Student: Which surface does the binder cover? The target is a lipoyl-binding domain-containing protein from a Planctomycetaceae bacterium.

Target sequence: MMTPIVLPNLGAQEHQIRLVQWLVDTGDRVLEGDRVAEVLVGGVLFHVAAPAEGVVQRTIESEGTPLDSHVQLGFIESESR

Starting minibinder: QSSSLSIAELTRRIKAEARRLEELFATSKDYEELEKRLQKILEEIAEIIAKNFSSVSDDLFKLRKRLHKMFREVRRLLREERRQ

Backbone model:
């Protein structure tokens, strides 16, 4: 029922990863593939897509925050398993 | 000294277009036109952010988020129209 929102595959990089902006709020309903956040990696913007349809729950709140490549940004709460 | 478009002026122009799109969304069901113009303005904002990341105001980030919300809703409405 909970699908984690994780960073896209960025490769083995030592660059600082930063959360640029959430494009959705906690409680927003999204479709799979909707852009929910953007991150900056080595001067390049990457979008983060919703991994499932459902309701967004944000875990990392502060935009501009440095991120690890393994961090969970939040999750999608869906009715289906 | 030359005249050049500042980040503040670019932001002001983006805000004006965003207001026009919000008005169009409120008064029209031409969701195909809205989708096209929203995609264009979002690409323009992305370019501004990429080139000027440290200088971009919080207002532009807030506007981008609002426009993305409208874009998602327009896409949903188009999907519903195409389903019958």
């Amino acid at each position: 029922m909970m699908t984690p929102i994780v960073l896209p595959n960025l490769g083995a990089q030592e660059h600082q990863i930063r959360l640029v902006q959430w494009l959705v709020d906690t409680g927003d309903r999204v479709l799979e593939g909707d852009r929910v956040a953007e991150v900056l990696v080595g001067g390049v913007l990457f979008h983060v897509a919703a991994p499932a349809e459902g309701v967004v729950q944000r875990t990392i709140e502060s935009e501009g925050t440095p991120l690890d490549s393994h961090v969970q940004l939040g999750f999608i709460e869906s009715e289906s398993r | 000294q030359s005249s050049s478009l500042s980040i503040a002026e670019l932001t002001r122009r983006i805000k004006a277009e965003a207001r026009r799109l919000e008005e169009l969304f409120a008064t029209s069901k031409d969701y195909e036109e809205l989708e096209k113009r929203l995609q264009k303005i979002l690409e323009e904002i992305a370019e501004i952010i990429a080139k000027n990341f440290s200088s971009v105001s919080d207002d532009l980030f807030k506007l981008r988020k609002r426009l993305h919300k409208m874009f998602r809703e327009v896409r949903r409405l188009l999907r519903e129209e195409r389903r019958q």

Tutor: A patch of strands and loops, mixing hydrophobic residues such as V20, L23 and L40 with polar ones such as Q21, D34 and R35. Every structure and binding effect we discuss is computed, not measured.

Student: True or false: with S55Y and F61K, the binder is predicted to bind less well than the start.

Tutor: False; it does about as well. Neither version settles into a reliable pose, so there are no contacts to interpret. The start remains the current lead.

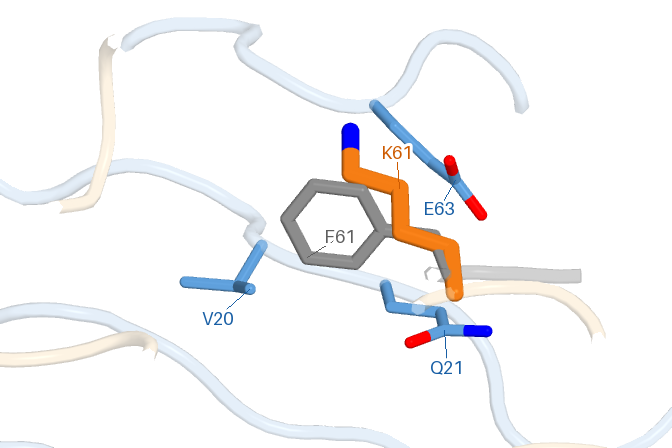
Binder change F61K near target V20, Q21 and E63, with the old side chain gray, the new one orange and target residues blue. Throughout, dashed lines are the polar contacts of just the one model drawn; the discussion ignores those that don't recur across predictions.

Student: Do R72F and R75H make it stick better in the model?

Tutor: No, predicted binding worsens. Two arginines leave the binder's third helix, but without a dependable pose the reason is unclear.

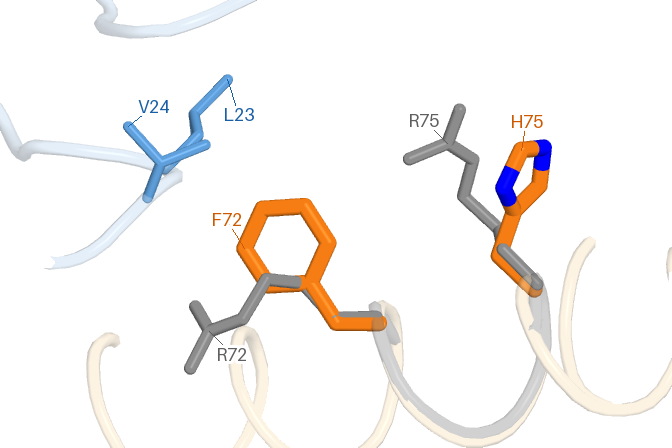
R72F and R75H near target L23 and V24, with the old binder laid onto the new pose.

Student: Is Q39N predicted to make a better binder?

Tutor: Yes, and it becomes the current lead. A credible pose appears, with N39 in the binder's second helix hydrogen-bonding to target R35. Asparagine is one carbon shorter than glutamine, which may place its amide better.

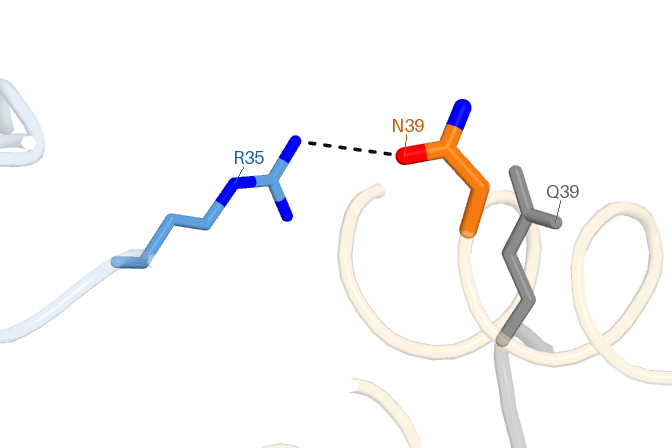
Q39N beside target R35.

Student: Do A50G and F53Y leave predicted binding intact?

Tutor: Yes, and they improve it, so both stay. In the second helix, F53 rests against target V20, whereas Y53 also reaches R18 and L40. G50 grazes target L40 and G43, where alanine had no steady contact, and binder A46 now meets target L45. Broader packing probably helps, though neither change is tested alone.

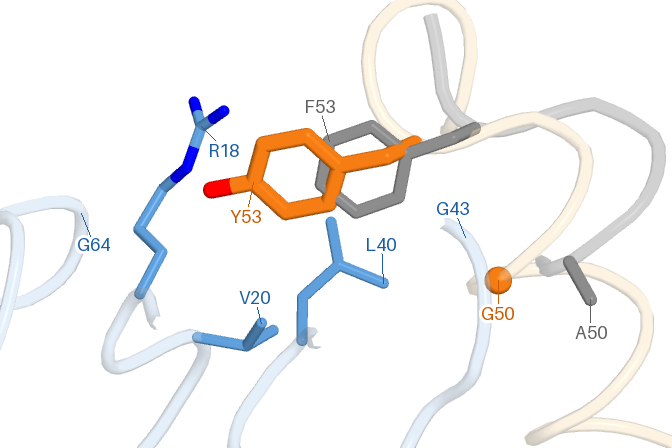
F53Y and A50G with target R18, V20, L40 and G43.

Student: Does the variant with F61L and R79K show enhanced predicted affinity?

Tutor: No, comparable, so neither is adopted. In the third helix, L61 loses phenylalanine's contact with target V20 but keeps the packing and backbone hydrogen bond with Q21. K79, like arginine, lies against target L31 and forms a salt bridge with E53.

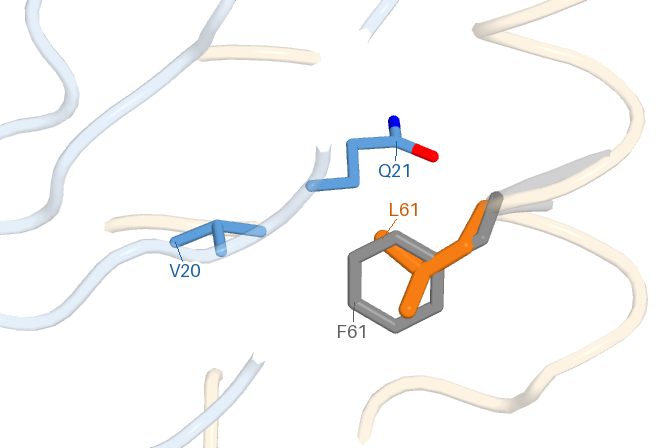
F61L with target V20 and Q21.

Student: True or false: with Y53S and R79H, predicted binding falls below the current lead's.

Tutor: True. Little serine gives up tyrosine's packing on target R18, V20 and L40. Histidine, shorter than arginine and mostly neutral, keeps target L31 but loses the salt bridge to E53. Either loss could matter.

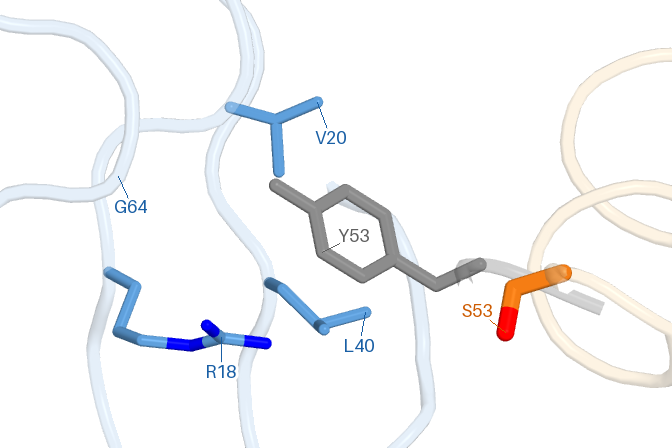
Y53S with target R18, V20 and L40.

Student: Would F71M and R75K be expected to tighten binding?

Tutor: No, predicted binding is far worse. Binder R75 hydrogen-bonds to the target's E32 backbone and forms a salt bridge with D34; lysine only brushes L31 and D34. M71 loses phenylalanine's light touch on target R35, and binder N39's bond to R35 goes too. Arginine's branched tip may serve both partners in a way lysine cannot, though F71M could share the blame.

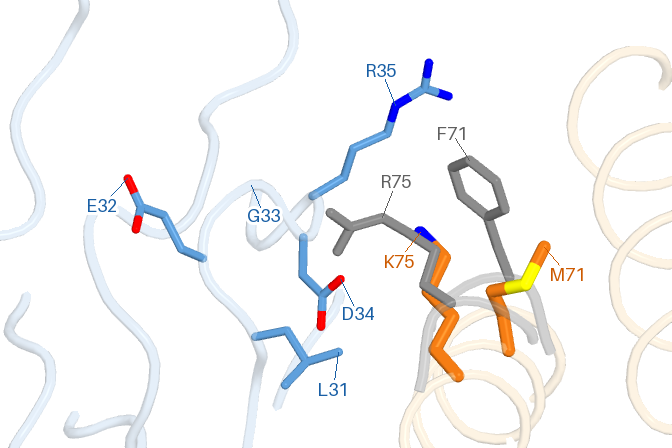
R75K and F71M with target L31, E32, D34 and R35.

Student: Does Y53H make a better binder in the model?

Tutor: No, a worse one. Histidine has no steady hold on tyrosine's partners, and binder A46 and F61 lose their packing on target L45 and V20, respectively. This lone change suggests the spot needs a larger, more hydrophobic ring.

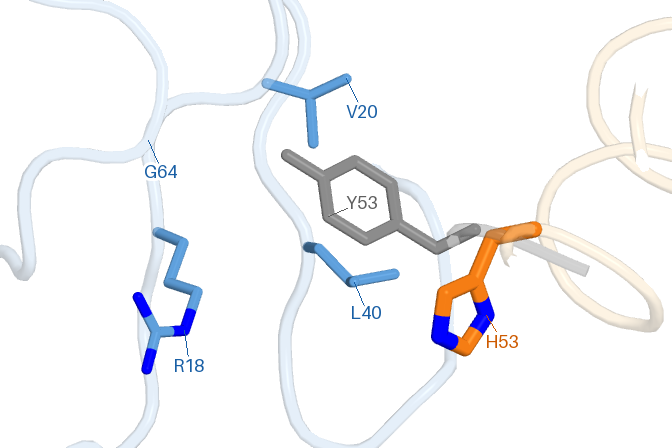
Y53H with target R18, V20 and L40.

Student: Does R64K preserve computed binding?

Tutor: No, it impairs it. Lysine, in the third helix, keeps arginine's packing and salt bridge with target E38, but its charge sits near target R35. Binder R72 also loses its hydrogen bond to the target's L23 backbone. Repulsion and that lost bond may explain the drop.

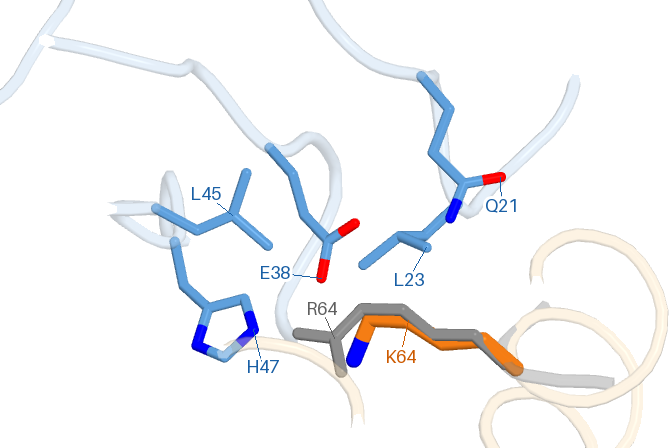
R64K with target Q21, L23, E38 and H47.

Student: Do N39D and R75Q enhance predicted affinity?

Tutor: No, it is greatly diminished, and the pose becomes unreliable. Neither N39's bond to target R35 nor R75's bonds to E32 and D34 can be counted on any longer. Aspartate might seem a natural partner for R35, but glutamine removes the charge facing D34, and their effects cannot be separated.

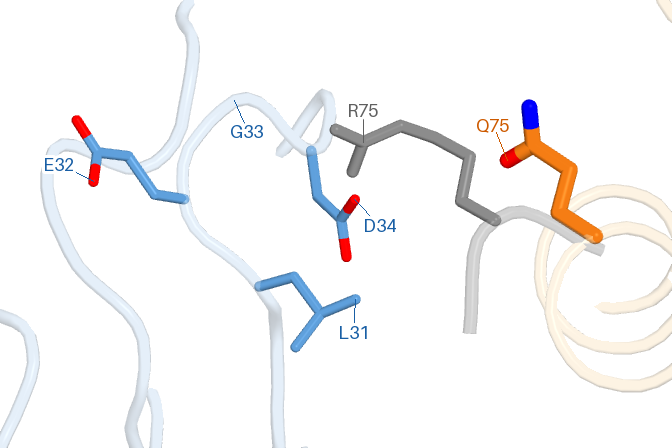
R75Q with target L31, E32 and D34.

Student: True or false: with F61L and R64E, the binder is predicted to bind less well than the current lead.

Tutor: False; it is predicted to bind far better, and becomes the current lead. L61 again keeps target Q21 and lets go of V20. E64 trades the salt bridge with target E38 for a hydrogen bond to Q21, despite the like charge of E38 nearby. F61L made little difference alongside R79K, which points toward R64E without isolating it. The new bond may help, as may removing positive charge near target R35.

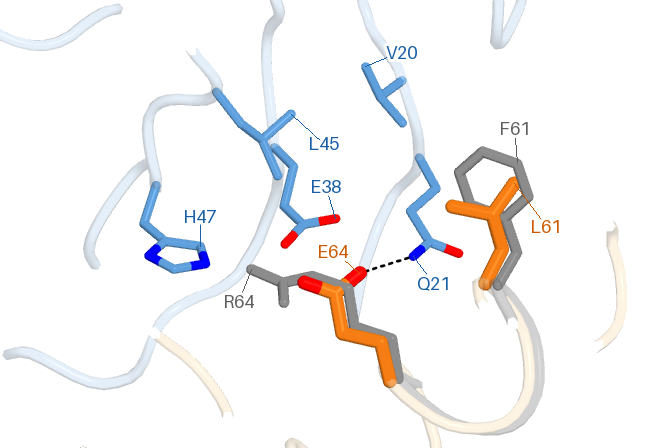
R64E and F61L with target V20, Q21 and E38.

Student: Do E43F and R79E improve the modelled grip?

Tutor: No, they weaken it. Binder position 43, in the second helix, makes no steady contact either way. E79 loses the salt bridge with target E53 and only skims L31, so the charge reversal is the likelier cause.

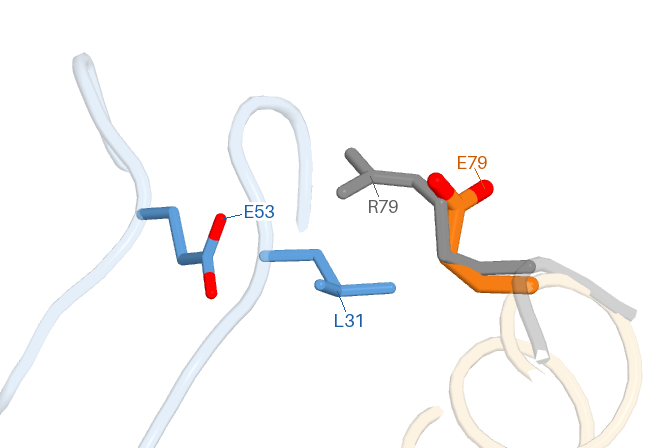
R79E with target L31 and E53.

Student: Are L61Q and H68F predicted to give a better binder?

Tutor: No, a far worse one, in a different pose. Q61 loses leucine's hold on target Q21. H68, in the third helix, nestles against target L23, R35 and H47, whereas F68 lands on R18 and L40. With the binder displaced, neither change can be singled out.

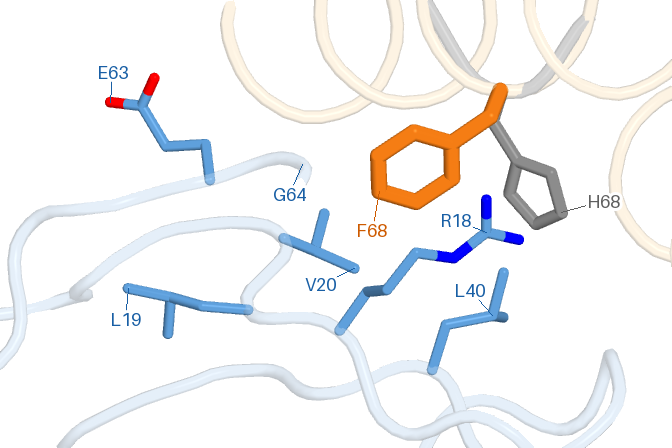
H68F with target R18, V20 and L40, with the old binder laid onto the new pose.

Student: Does predicted binding survive E64P and R76L intact?

Tutor: No, it suffers. Proline loses the hydrogen bond to target Q21 and may distort the helix; binder L61 and H68 stop packing on Q21 and H47, respectively. L76 sits more snugly on target L31 than arginine did, and binder R72 gains a salt bridge with target D28, but these apparently do not compensate.

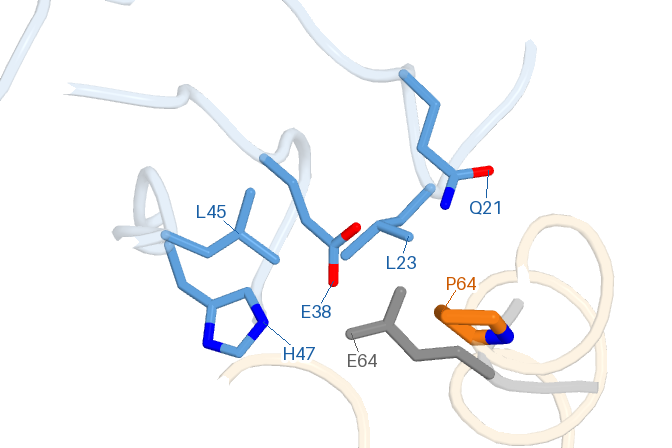
E64P with target Q21, L23, E38 and H47.

Student: Does E73K raise computed affinity?

Tutor: No, it is comparable, and the current lead stands. Neither side chain at this third-helix position steadily touches the target. Binder R76 gains a hydrogen bond to the target's R29 backbone, without evident benefit.

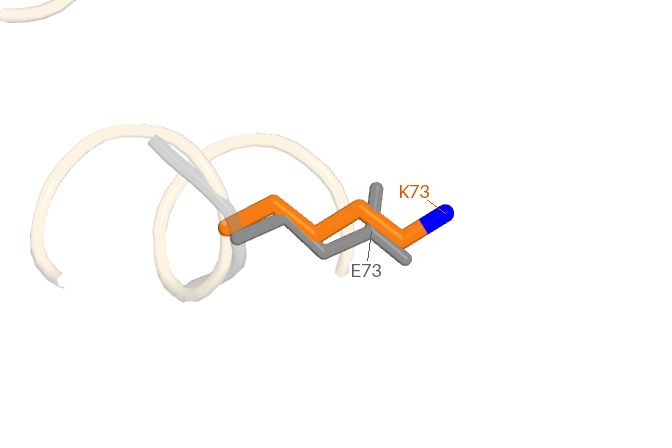
E73K, with no target residue close enough to draw.

Student: True or false: with K51E and H68S, predicted binding drops.

Tutor: False; it holds about level, and neither is adopted. Binder position 51 just grazes target G43 either way. S68 keeps target L23 but loses R35 and H47, while binder L42 picks up R35 and R72 pairs with target D28. Those gains may offset the losses.

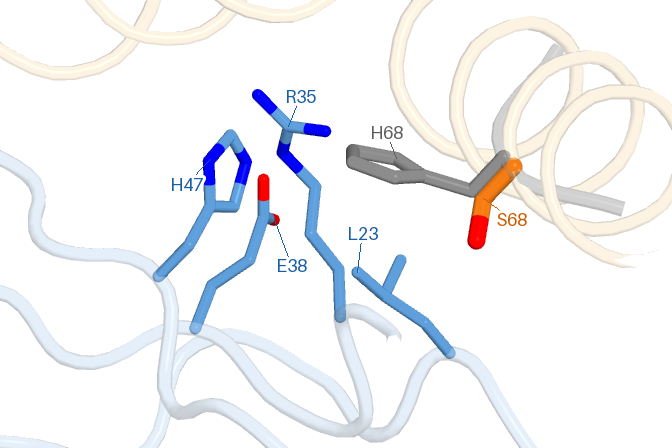
H68S with target L23, R35 and H47.

Student: Which design is best overall?

Tutor: The one carrying Q39N, A50G, F53Y, F61L and R64E. It is predicted to bind far better than the start, with a confidently modelled interface.

Final sequence: QSSSLSIAELTRRIKAEARRLEELFATSKDYEELEKRLNKILEEIAEIIGKNYSSVSDDLLKLEKRLHKMFREVRRLLREERRQ

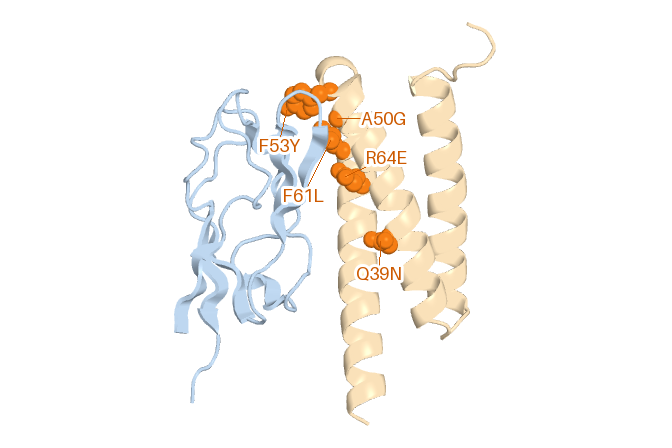
The final complex, with the target pale blue, the binder pale orange and side chains that differ from the start as orange spheres.

Student: What does this target want from a binder?

Tutor: On the binder's second helix, the predictions favor asparagine at 39 for target R35, a large aromatic at 53 over V20 and L40, and hydrophobic A46 and I49 against L45.

On the third helix, they favor a hydrophobic residue at 61 and glutamate at 64, both engaging target Q21, and arginine at 75 for the E32 backbone and D34. Position 79 suits a long, positive side chain for L31 and E53. Binder K65, H68, F71 and R72 complete the interface around target L23, V24 and R35, though 68 seems to tolerate serine.

They disfavor histidine at 53 and lysine at 64. On the less certain evidence of paired changes, they also argue against serine at 53, proline at 64, L61Q with H68F, replacing R75, and losing the positive charge at 79.